# Shaping a minibinder against a DinB-like protein

Our starting design is a minibinder of 65 residues and three helices, set against a DinB-like domain-containing protein from Mucorales. Every structure here is modelled and every effect on binding is predicted from those models, with nothing measured.

Target sequence: MPSTSADHRSELIYNVADKTLQQMVDLIPRLPDDTTFTKPSVVMQGGTIGKHARHVYDHFHLLFANLAKDPNAEWLVDFDARARNCPMENAREVAIQNYRDIQTKLAQVRDQIPLNTPLTLAATVDPSDDTKVEFSSTFDRELWYCCMHAIHHYASVKAICIENGLQVPHEFGTAPSTVQYEHRQEVSK

Starting binder: MTEIARIFHYALPRVLLFHASDDEFAKELVALRLEFAKKPDTPGNAAEARRKIREIQEKYKDRMQ

Residues belong to the binder unless marked as the target's. On helix 1, P13 rests on target M44, and L16 on target A155 and A159. L17 nestles against target I151 and H152 and shares a backbone hydrogen bond with target A175. In the next loop, the backbone of A20 hydrogen-bonds to target H170 and E182. Helix 2 lays V30, R33 and L34 across a patch formed by target V42, V43, I162 and E163.

## Helix 1 and the loop that follows

Would H19→S + A46→V outcompete the starting design for the target?

Prediction: yes, plausibly, and it becomes the running best. H19 only grazes target T178 and E182; the smaller serine does likewise and also brushes target H170. Position 46, on helix 3, makes no lasting target contact either way. Such faint changes leave the gain unexplained.

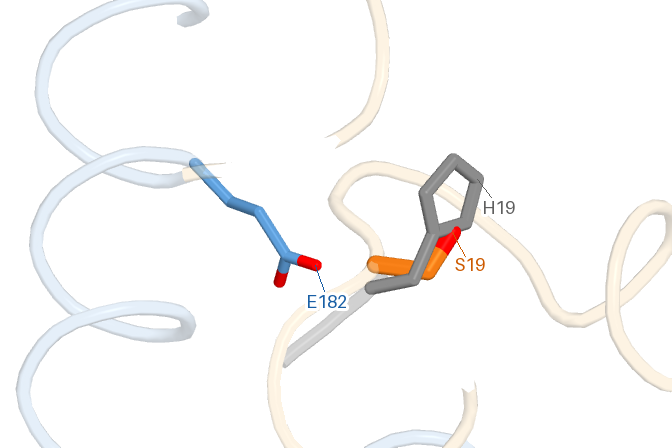
H19→S near target E182, with the old side chain gray, the new one orange and the target's residues blue. Throughout, dashed lines are the polar contacts of just the one model drawn; a bond that most other predictions lack is treated as absent in the text.

Is H9→Q + P13→I expected to strengthen or weaken binding?

Prediction: it strengthens binding, so both mutations stay. Where H9 skims target M44, glutamine lies against it and hydrogen-bonds to the backbone of target Q45. I13 keeps proline's contact with target M44 and adds target A155 and S156. Isoleucine may both fill this surface better and make a more regular helix, though either mutation could be responsible.

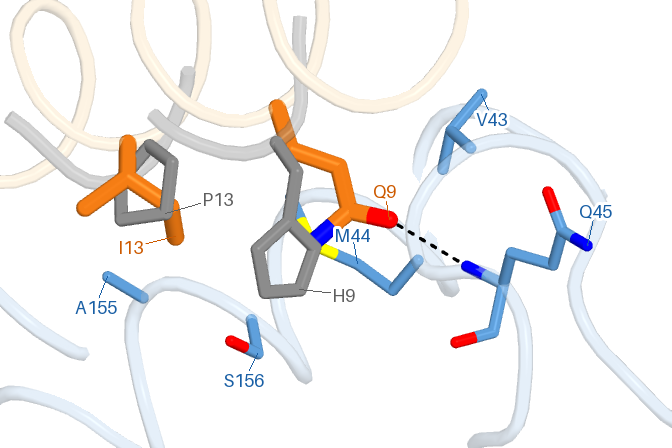
P13→I and H9→Q beside target M44, Q45, A155 and S156.

Is binding enhanced by L12→A + A20→I?

Prediction: no, it is greatly diminished, and the running best stands. Beforehand, L12 covers target V43, M44 and A159, while A20 meets target T174 and bonds through its backbone to target H170. The variant cannot be placed reliably, so we can only infer that alanine gives up nonpolar contact or isoleucine crowds the loop.

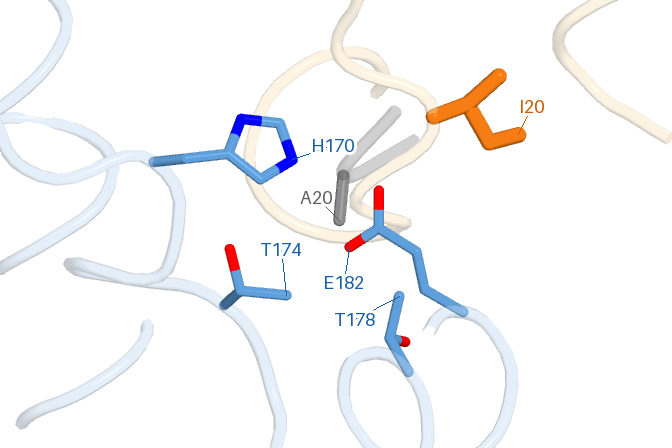
A20→I, laid onto the earlier design's pose, with target H170, T174, T178 and E182.

Would L16→A leave the binder holding the target any differently?

Prediction: yes, more strongly, and we carry it forward. Leucine touches target A155, K158 and A159. Alanine retains only the first of these but gains a backbone hydrogen bond to target T174. Elsewhere, F18 regains contact with target A175, and Q65 bonds to the backbone of target T178. The smaller side chain probably lets the helix settle closer.

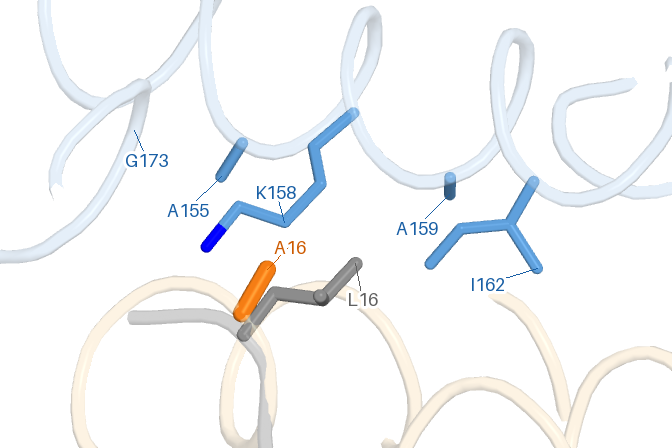
L16→A facing target A155, K158 and A159.

Does S19→A + D22→E improve recognition of the target?

Prediction: no, recognition worsens sharply, and neither is kept. Both positions make only glancing contacts, although A19 no longer brushes target H170 or T174. The clearer losses lie nearby: D23 gives up its salt bridge to target K158 and its hydrogen bond to target H170, and K27 leaves target I162. Perhaps one or both mutations reshape the loop that positions D23.

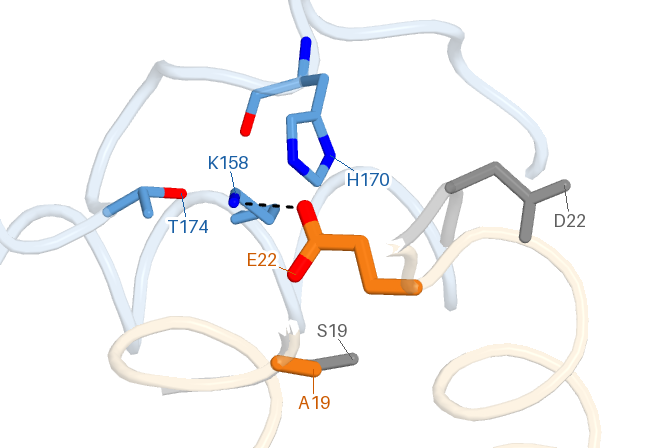
S19→A and D22→E near target K158, H170 and T174.

Which way does affinity move with I13→S + A16→S?

Prediction: steeply downward, so both are dropped. I13 spans target M44, A155 and S156, and A16 also sits on target A155. With the serines, no dependable binding arrangement emerges. Burying hydroxyl groups against a largely nonpolar patch is probably costly, as is losing isoleucine's bulk.

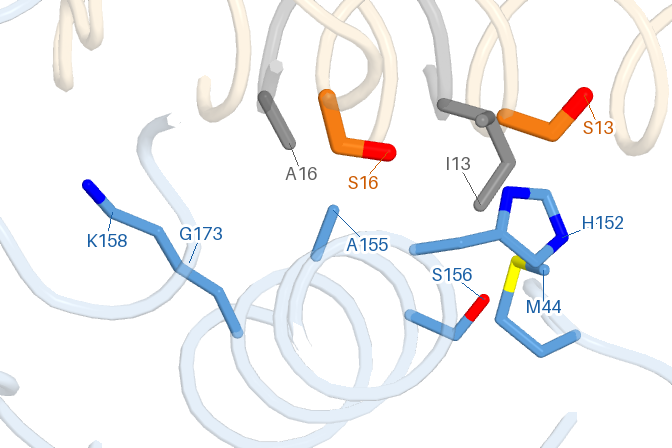
A16→S and I13→S among target M44, H152, A155, S156 and K158.

Would L12→I + E24→S outcompete the running best?

Prediction: yes, plausibly, and it takes over. L12 contacts target V43 and M44, whereas isoleucine keeps just the methionine. Position 24 has no steady contact before or after. Meanwhile, the backbone of A16 gains a hydrogen bond to target K158, and D23 tucks against target K158 and H170. The benefit may therefore come from how neighbouring residues sit.

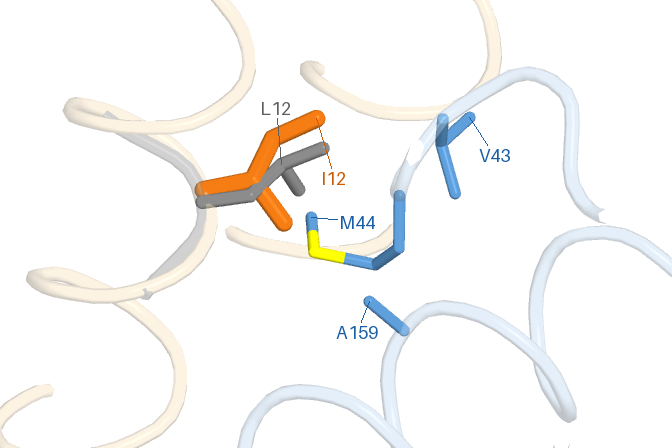
L12→I beside target V43, M44 and A159.

## Across helices 1 and 2 and the chain ends

Should we expect M1→Y + L17→F + L34→M + Q65→W to strengthen or weaken binding?

Prediction: it weakens binding greatly, and we keep none of them. F17 reaches target M148 but lacks leucine's contacts with target I151 and A155 and its backbone bond to target A175. I13 also comes away from target M44, A155 and S156, which suggests the ring displaces helix 1. The cause is uncertain, however: Y1 loosens contact with target Q45, M34 loses target V43, and W65 trades a hydrogen bond to target T178 for one to the backbone of target S177.

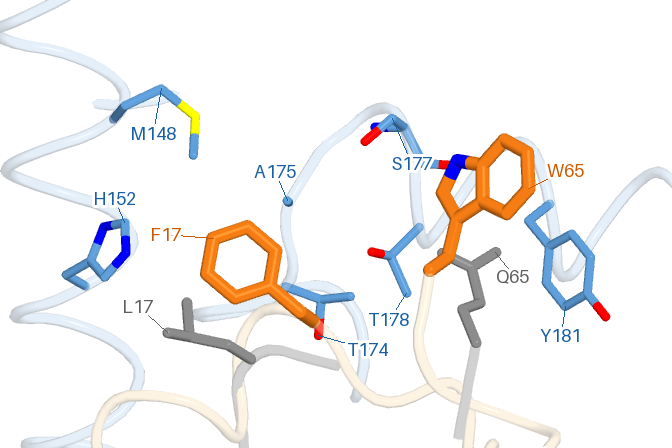
L17→F and Q65→W with target M148, H152, A175, S177, T178 and Y181.

Does D22→S + V30→L enhance binding?

Prediction: no, binding is much diminished, and the running best remains. V30 fits against target I162 and E163, while D22 merely skims target H170. The variant has no trustworthy placement. Leucine may be too long here, or the loop may depend on aspartate for its shape.

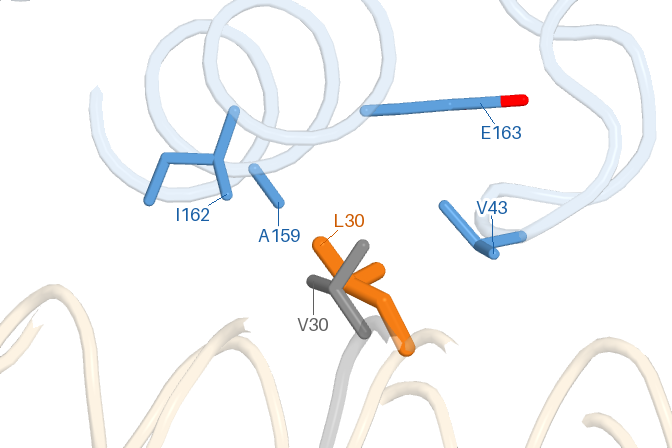
V30→L near target V43, A159, I162 and E163.

Would Q9→Y + A16→W + D23→Y + Q65→D bind any differently from the running best?

Prediction: yes, far more weakly, so it is set aside. The original residues all engage the target: Q9 at target M44, A16 at target A155, D23 at target K158 and H170, and Q65 at target T178 and Y181. The new contacts cannot be read reliably. Still, tyrosine cannot supply aspartate's salt bridge, and tryptophan is probably too large where alanine outperforms leucine.

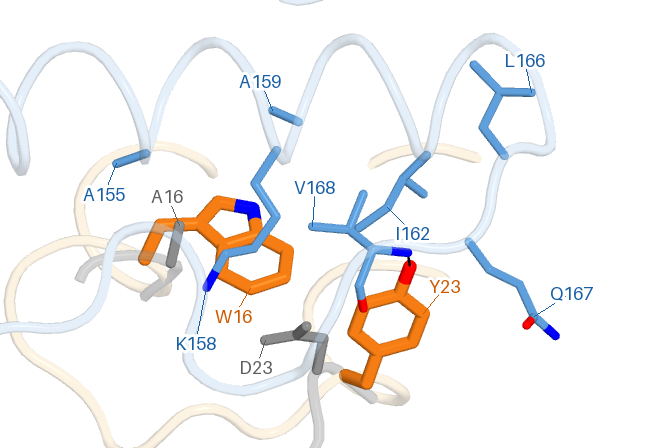
A16→W and D23→Y around target A155, K158, A159 and I162.

Does S19→F + R33→D confer better recognition?

Prediction: no, recognition is far worse, and both are discarded. In the running best, the backbone of S19 bonds to target H170, and R33 leans on target V43. The variant's position is unresolved. Phenylalanine might crowd the loop, and aspartate lacks the long nonpolar stem that arginine can offer a valine.

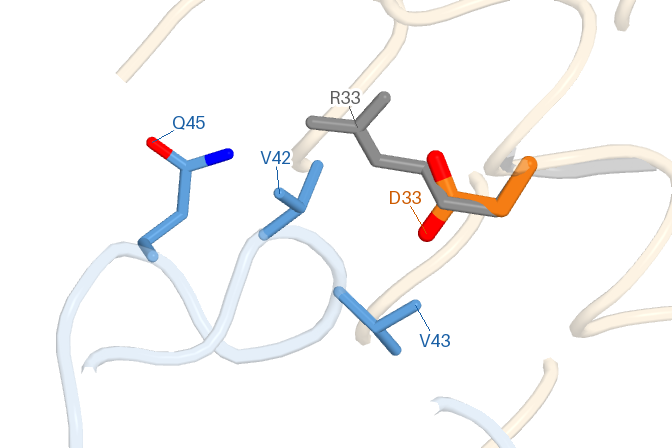
R33→D beside target V42, V43 and Q45.

Where does affinity go with A5→L + L17→T + D22→Y + R33→Y?

Prediction: a long way down, leaving the running best in place. A5 and D22 only graze the target, but R33 meets target V43, and L17 fills the space by target I151, H152 and A155. Short, polar threonine would plausibly fill it poorly, though without a credible model of the complex we cannot single out any mutation.

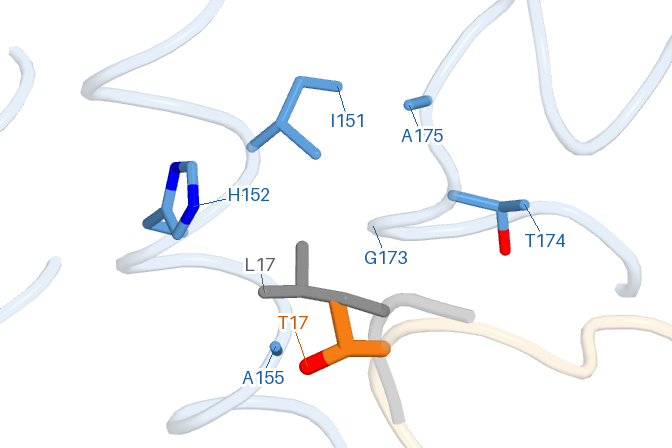
L17→T among target I151, H152, A155 and A175.

## The interface rim and the surface beyond

Would R54→E outcompete the running best?

Prediction: no, plausibly it would lose, so arginine stays. Neither residue at this helix 3 position holds any target contact, yet D23 sits less snugly on target K158 and H170, and L34 leaves target E163. The charge reversal may act indirectly; the contacts do not show how.

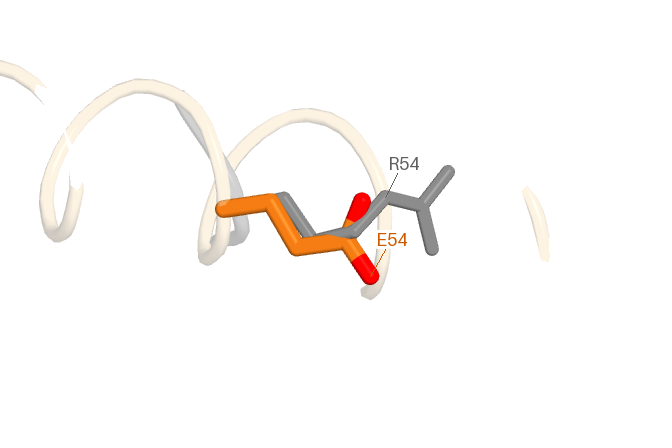
R54→E, with no target residue close enough to draw.

Is V15→A + D41→L + K52→Q + R63→Q expected to strengthen or weaken binding?

Prediction: it strengthens binding, and all four are adopted. None of these positions steadily touches the target, before or after. The backbone of S21 gains a hydrogen bond to target H170, while that of A16 loses its bond to target K158. This exchange does not clearly explain the improvement.

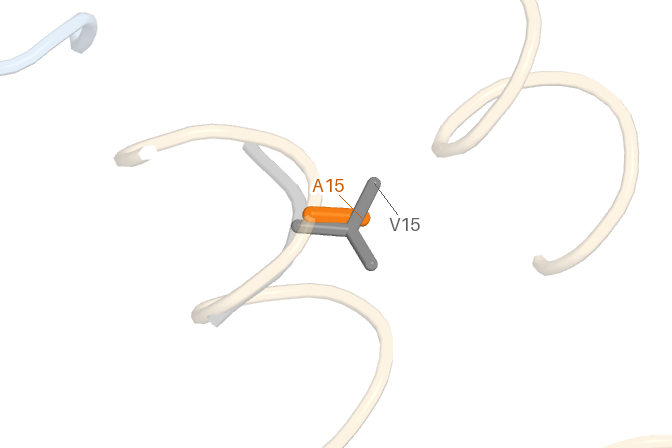
V15→A, with no target residue within drawing distance.

Is binding enhanced by A20→R + L34→H?

Prediction: no, it is diminished, and neither is retained. A20 touches target Y181, and arginine adds target T178 and E182. H34 keeps leucine's contact with target V42 but exchanges target V43 for target E163, to which it hydrogen-bonds. The new contacts may not repay the cost of stripping water from polar side chains.

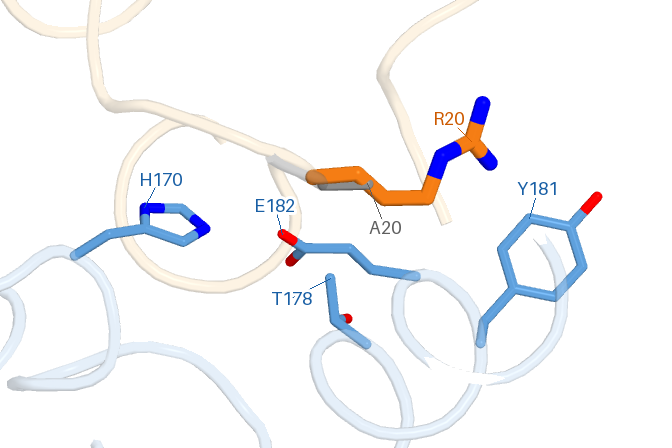
A20→R near target H170, T178, Y181 and E182.

## The whole interface

The best design overall carries H9→Q + L12→I + P13→I + V15→A + L16→A + H19→S + E24→S + D41→L + A46→V + K52→Q + R63→Q. It is predicted to bind far better than the start, and its interface is modelled with confidence.

Final binder: MTEIARIFQYAIIRAALFSASDDSFAKELVALRLEFAKKPLTPGNVAEARRQIREIQEKYKDQMQ

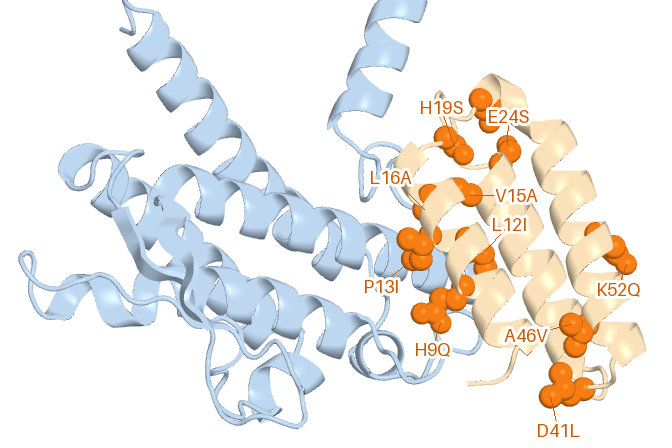
The final complex, with the target pale blue, the binder pale orange and side chains that differ from the start as orange spheres.

So what does this target want? On helix 1, the predictions favor Q9 and nonpolar I12 and I13 around target M44, a small alanine at 16 against target A155, and leucine at 17 beside target I151 and H152. In the loop, they favor small residues at 19 to 21, backbone hydrogen bonds to target H170, and an acidic D23 paired with target K158. On helix 2, they favor compact V30 against target I162, with R33 and nonpolar L34 covering target V42 and V43.

They disfavor charge reversal at 54 and variants that put aromatic or small polar residues at 16 or 17, shrink 12 or 13, enlarge 19 or 20, or replace D22, D23 or those helix 2 residues. Only L16→A and R54→E are tested alone, so the other preferences remain inferences from mutations made together.